The target, an ACT domain-containing protein from an unclassified Kitasatospora: METVVLVFRDSTVTLGRIAELLAPLGAVASEENLVSISTSGSRSYLVSVSDPEAEGLFDEWPTTLCPVSPVAAFSLDYRDPGIVLGIVESLAGRFEVLVDTNYGTVVPGGALVIDMLRGQDSPPTPPVGR

The starting design, a 90-residue minibinder: SAEQFDRRRERLIRQLEEILSPEAMAWVRRLFDWFRARLPRSPLKQELAFIRVFSEILRFMNEEERARLREKLEKAGNKMLLSAYDREIN

The site had three main parts. The target's proline-rich tail, Asp121 to Arg130, lay against binder helix 2, notably Trp27 and Trp34. A largely acidic patch, including target Glu55, Leu57, Glu60 and Asp100, met the start of binder helix 3 and the loop before it. Target Met1, Glu2, Tyr45, Asp77 and Arg79 faced binder helices 3 and 5. All structures and binding outcomes here were computed, not measured. Each variant was built on the best design so far and compared with it, and only improvements were carried forward.

With p.Lys45Glu, the binder was predicted to hold the target much less firmly. Lys45, in helix 3, had formed a salt bridge with target Asp100. Glutamate instead placed a negative charge near target Glu60 and Asp100, probably turning attraction into repulsion.

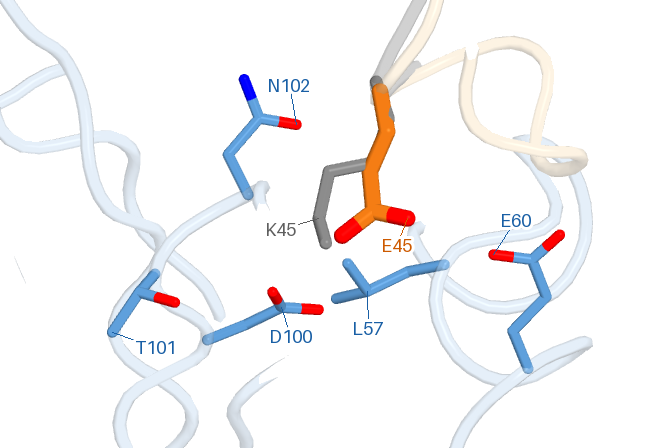
The p.Lys45Glu replacement, with the old side chain gray, the new one orange, and target residues including Glu60 and Asp100 blue. Dashes in these pictures mark polar contacts in a single prediction; the text goes by what most predictions agree on, which may be fewer bonds.

The replacement p.Ser55Asn amounted to a downgrade to predicted binding. Both side chains, in helix 3, only grazed target Met1, so local contacts did not explain the result. Elsewhere, binder Phe60 lost its backbone hydrogen bond to target Arg130.

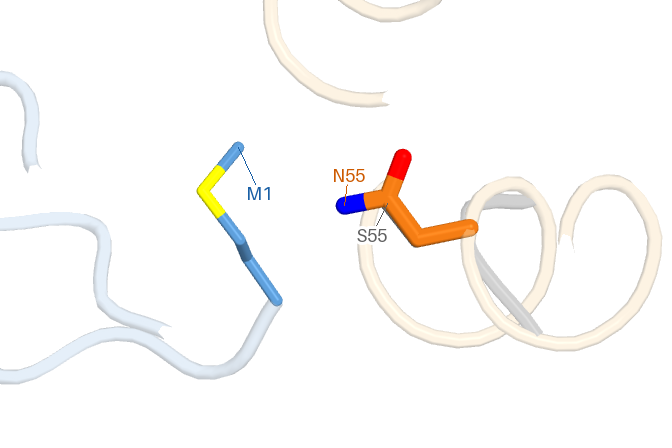
The p.Ser55Asn replacement beside target Met1.

The modelled affinity of the variant with p.Glu47Arg and p.Phe60Tyr, set against the best design so far, came out ahead. Binder Glu47 had lacked a steady partner, whereas arginine formed a salt bridge with target Glu55. Tyrosine kept an aromatic ring against target Pro126 and Pro127, though contact with target Arg130 lapsed. The new charge pair was a plausible cause, but neither helix 3 replacement was tested alone. Both were carried forward.

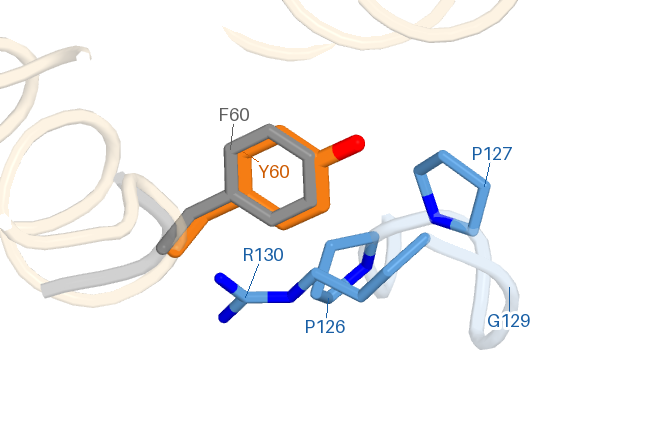
The p.Phe60Tyr replacement with target Pro126, Pro127 and Arg130.

With p.Leu44Pro and p.Arg87Asp, the binder's predicted hold was far weaker. In helix 3, Leu44 had nestled against target Val49, Glu55 and Leu57, sharing a backbone hydrogen bond with that glutamate. In helix 5, Arg87 had touched target Tyr45 and paired with target Asp77. The variant could not be placed reliably on the target. Proline's lack of an amide hydrogen and aspartate's reversed charge were both possible causes.

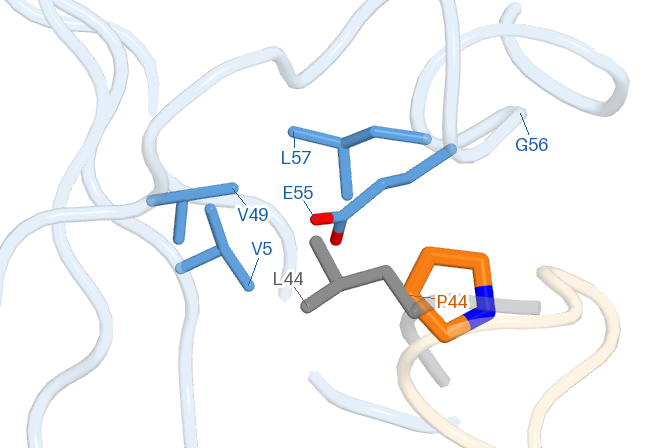
The p.Leu44Pro replacement with target Val49, Glu55 and Leu57.

Together, p.Ser42Tyr and p.Arg47Tyr were a large downgrade to computed binding. Ser42, in the loop before helix 3, had hydrogen-bonded to the backbone of target Glu55 and Gly56. Tyrosine there leaned on target Gly56 and Leu57 without those bonds. Binder position 47 lost its salt bridge and binder Leu44 its backbone bond, so several losses may have added up.

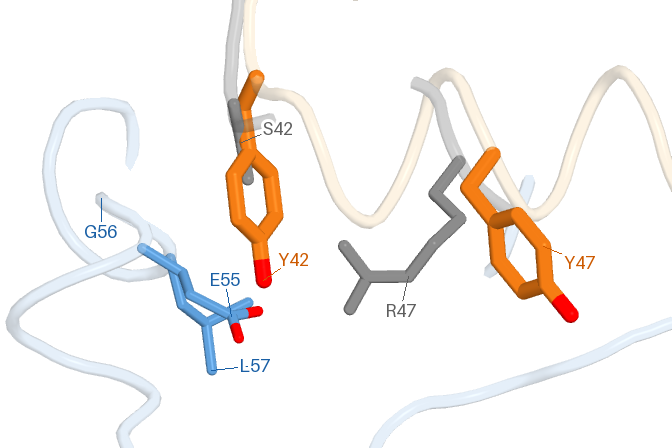
The p.Ser42Tyr and p.Arg47Tyr replacements with target Glu55, Gly56 and Leu57.

The predicted affinity of the variant with p.Leu48Phe and p.Glu88Arg came out behind. In helix 3, phenylalanine kept leucine's contact with target Thr3 and also reached target Val5 and Ser75. In helix 5, arginine gave up a hydrogen bond to the backbone of target Met1 but gained a salt bridge with target Asp77. The added contacts brought no net benefit, and the cause of the decline was unclear.

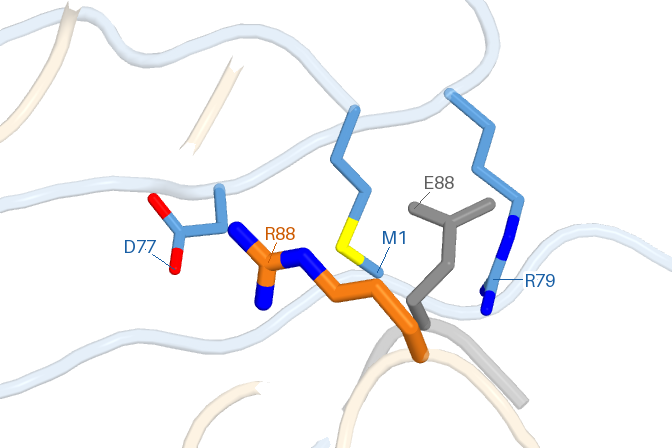
The p.Glu88Arg replacement with target Met1, Asp77 and Arg79.

With p.Ile89Ala, the binder was expected to hold the target just as firmly. Ile89, in helix 5, had only brushed target Arg79, so little seemed lost when alanine made no lasting contact.

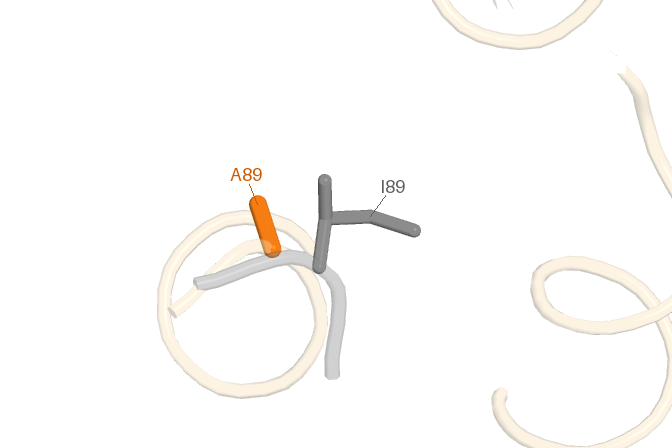
The p.Ile89Ala replacement, with no target residue close enough to draw.

The pair p.Leu31Ile and p.Glu88Met was neutral for modelled binding. In helix 2, isoleucine rested on target Pro123, which leucine had only skimmed. Methionine traded the hydrogen bond to target Met1 for packing against it, while binder Ser55 picked up a bond to that residue's backbone, perhaps compensating.

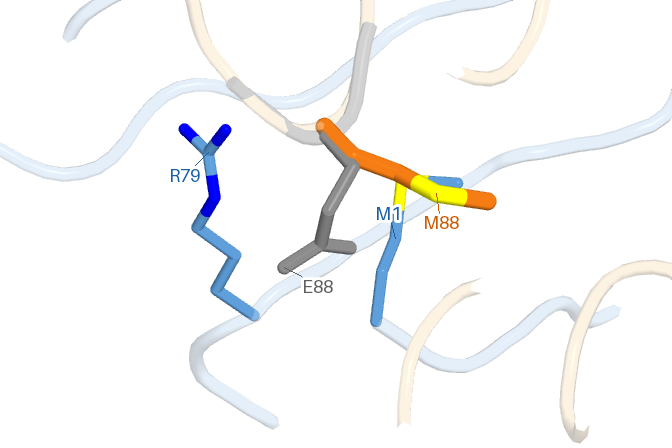
The p.Glu88Met replacement with target Met1 and Arg79.

The computed affinity of the p.Ser42Gln variant fell behind that of the best design so far. Glutamine touched target Gly56 and Leu57 but lost serine's hydrogen bonds to the target backbone. Polarity alone apparently did not suffice, and the short reach of serine's hydroxyl probably mattered.

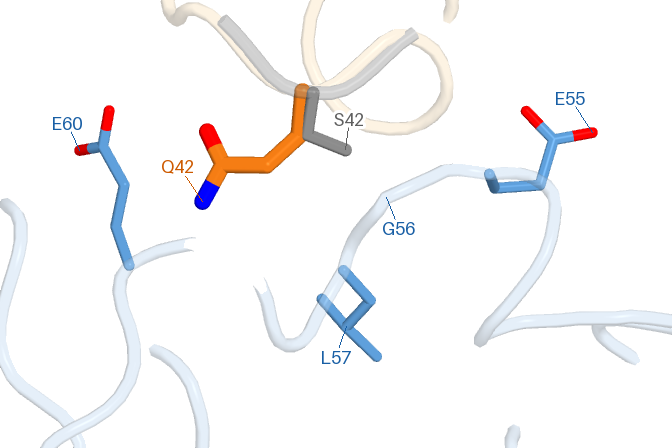
The p.Ser42Gln replacement with target Glu55, Gly56 and Leu57.

With p.Ser42Val and p.Ser55Val, the modelled binder held the target much less firmly. Binder Val55 settled against target Met1, but Val42 had no hydroxyl to bond with the target backbone, and nearby binder Arg41 and Leu44 lost some packing. The pattern again pointed to Ser42, although the two effects could not be separated.

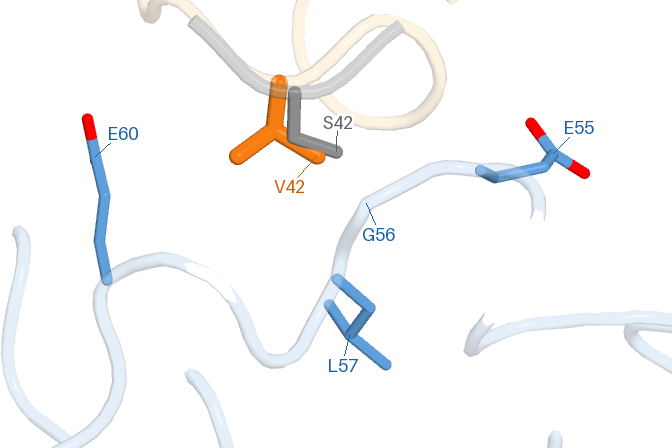
The p.Ser42Val replacement with target Glu55, Gly56, Leu57 and Glu60.

Combining p.Glu23Asp and p.Pro40Gly was a neutral change for predicted binding. The shorter aspartate in helix 2 drew away from target Pro127, while binder loop position 40 stayed at the fringe of target Glu60. Both contacts appeared peripheral.

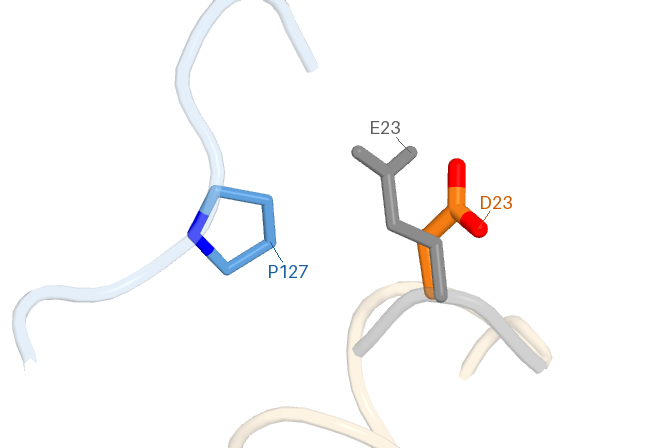
The p.Glu23Asp replacement beside target Pro127.

The expected affinity of the p.Leu44Gln variant came out far behind. Glutamine preserved the backbone hydrogen bond with target Glu55 but lost leucine's contacts with target Val49 and Leu57. This single replacement suggested that the position needed a hydrophobic side chain to cover those nonpolar residues.

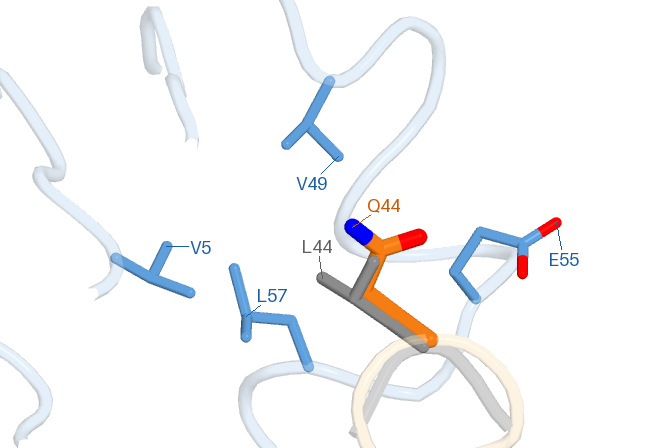
The p.Leu44Gln replacement with target Val49, Glu55 and Leu57.

With p.Pro40Lys and p.Pro43Glu, the binder was predicted to hold on about as firmly. Lysine made fuller contact with target Glu60. At the start of helix 3, glutamate exchanged proline's packing against target Glu55 for a backbone hydrogen bond. Neither proline seemed essential.

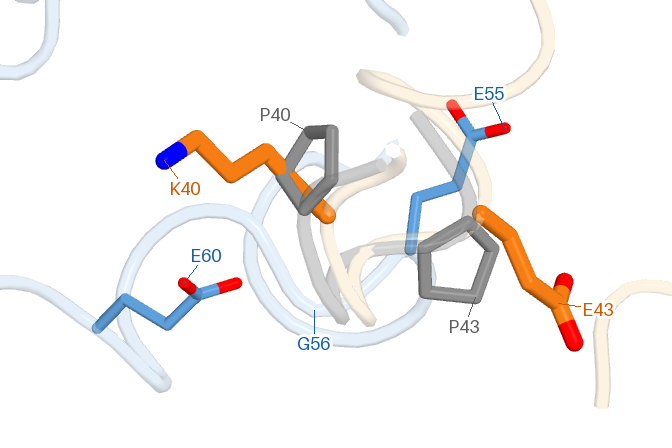
The p.Pro40Lys and p.Pro43Glu replacements with target Glu55, Gly56 and Glu60.

The replacement p.Ser55Trp was an upgrade to predicted binding. Where serine had scarcely reached target Met1, the broad indole ring lay against target Met1, Glu2 and Asp77. Binder Lys45 also gained contact with target Leu57. Tryptophan probably spanned a gap that the smaller asparagine and valine could not, and it was carried forward.

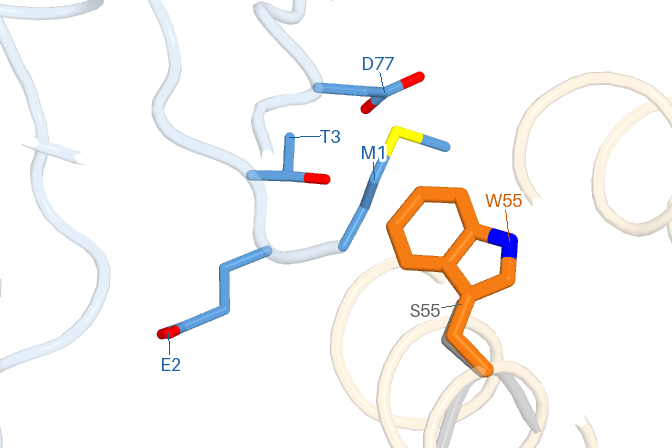
The p.Ser55Trp replacement with target Met1, Glu2 and Asp77.

The modelled affinity of the variant with p.Arg38Asn and p.Asp86Leu, set against this new best design, came out even. In helix 2, the salt bridge from Arg38 to target Asp121 disappeared, as did the hydrogen bond from Trp34 to target Ser122, suggesting that both were dispensable. Position 86, in helix 5, remained in glancing contact with target Tyr45.

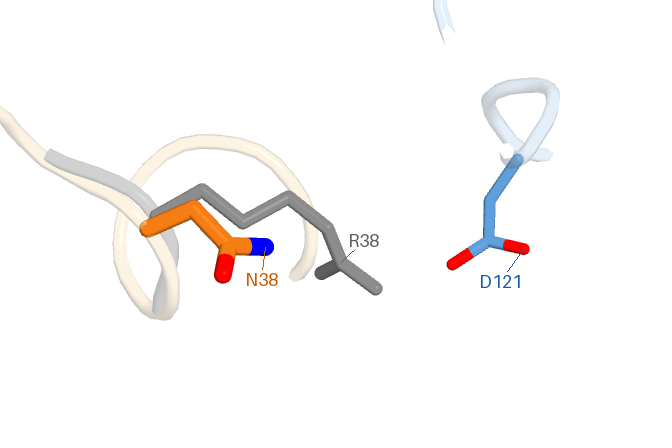
The p.Arg38Asn replacement beside target Asp121.

With p.Ala24Trp, the binder's computed hold was about as firm as before. Tryptophan in helix 2 covered target Pro126 and Pro127, where alanine had hardly reached. Losses elsewhere, including the salt bridge from binder Arg52 to target Glu2 and the contact of binder Tyr60 with target Pro127, may have cancelled the gain.

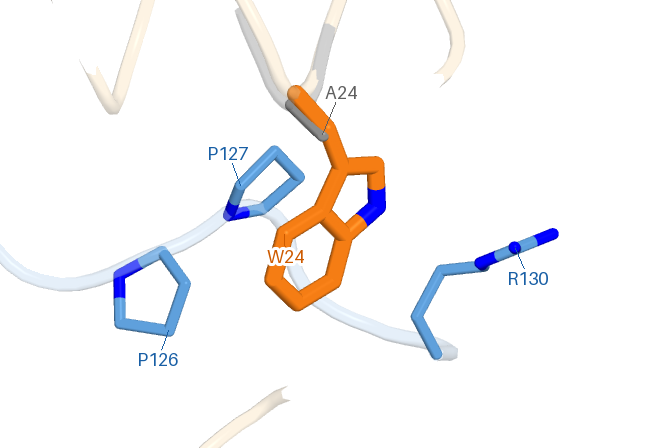
The p.Ala24Trp replacement with target Pro126, Pro127 and Arg130.

The replacement p.Arg41Ser was neutral for expected binding. This loop residue exchanged a salt bridge with target Glu60 for a hydrogen bond. Binder Glu88 meanwhile gained a salt bridge with target Arg79, possibly offsetting any loss.

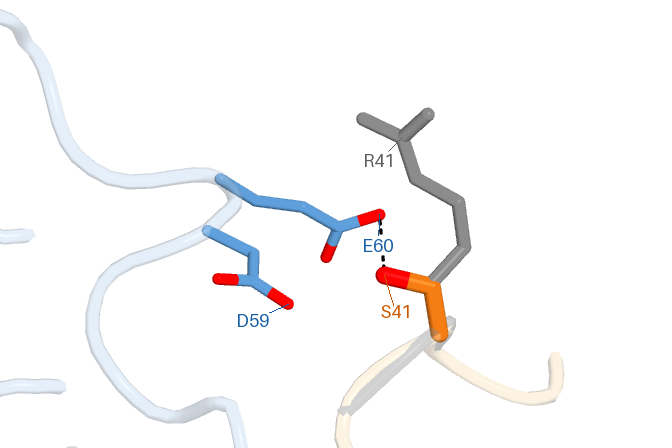
The p.Arg41Ser replacement with target Asp59 and Glu60.

The predicted affinity of the variant with p.Leu31Thr and p.Arg47Ser came out even. Threonine, like leucine, only skimmed the target's tail, and serine gave up the salt bridge with target Glu55. That bridge thus appeared unnecessary here, a reason for caution in crediting the earlier gain to binder Arg47 alone.

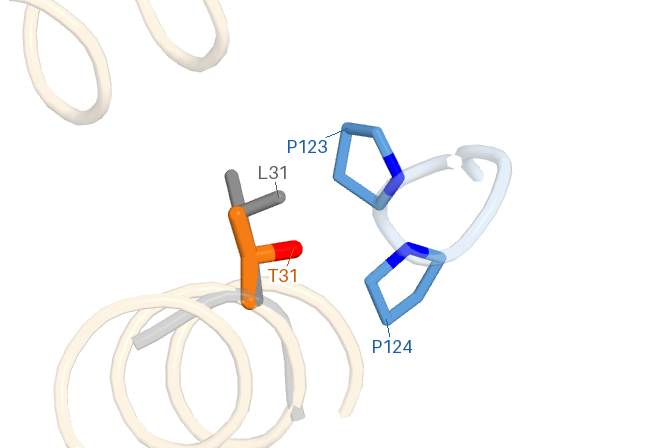
The p.Leu31Thr replacement with target Pro123 and Pro124.

With p.Ile13Val, the modelled binder held the target just as firmly. Neither side chain at this helix 1 position made a persistent contact with the target.

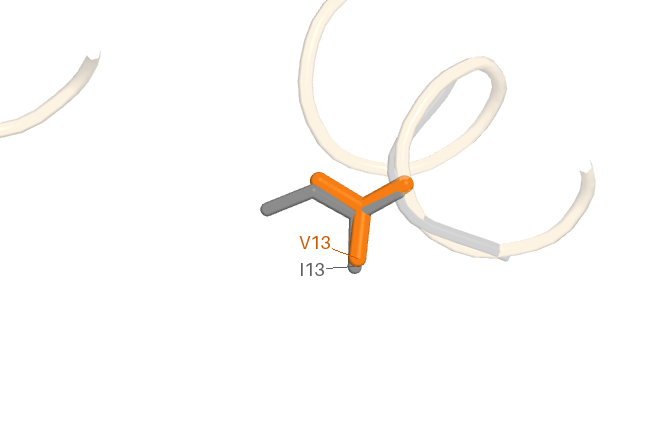
The p.Ile13Val replacement, with no target residue near enough to show.

The best design overall carried p.Glu47Arg, p.Ser55Trp and p.Phe60Tyr, had a confidently modelled interface, and was predicted to bind better than the start: SAEQFDRRRERLIRQLEEILSPEAMAWVRRLFDWFRARLPRSPLKQRLAFIRVFWEILRYMNEEERARLREKLEKAGNKMLLSAYDREIN

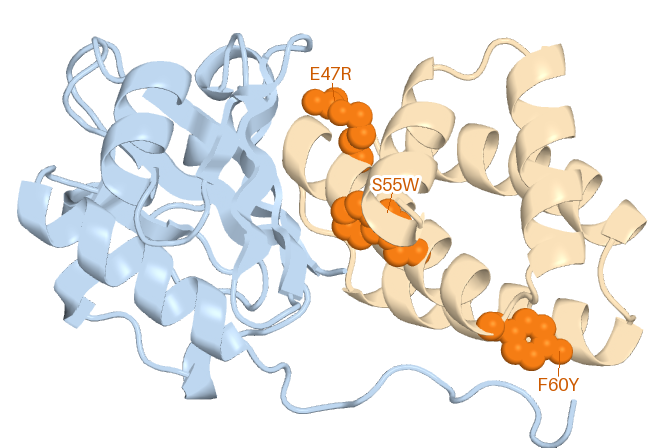
The whole final complex, with the target pale blue, the binder pale orange, and the side chains changed from the start as orange spheres.

The predictions favored, above all, a close match between the start of binder helix 3 and the target's acidic patch. That meant a small hydroxyl at binder position 42 to bond with the target backbone, a hydrophobic leucine at 44 against target Val49 and Leu57, and a positive charge at 45 facing target Asp100. They also favored a large aromatic residue at binder position 55, and binder Arg47 and Tyr60 taken together. Binder Trp27 and Trp34 lay along the proline-rich tail but were never replaced, so their importance was inferred from contacts alone.

Binder positions 23, 24, 31, 38, 40, 41, 43, 86 and 89 tolerated the replacements tried, with no predicted gain. Positions 48 and 87 were changed only within losing pairs, leaving leucine and arginine as the cautious choices. The predictions argued most clearly against an acidic residue at binder position 45, a polar one at 44, and anything bulkier than serine at 42.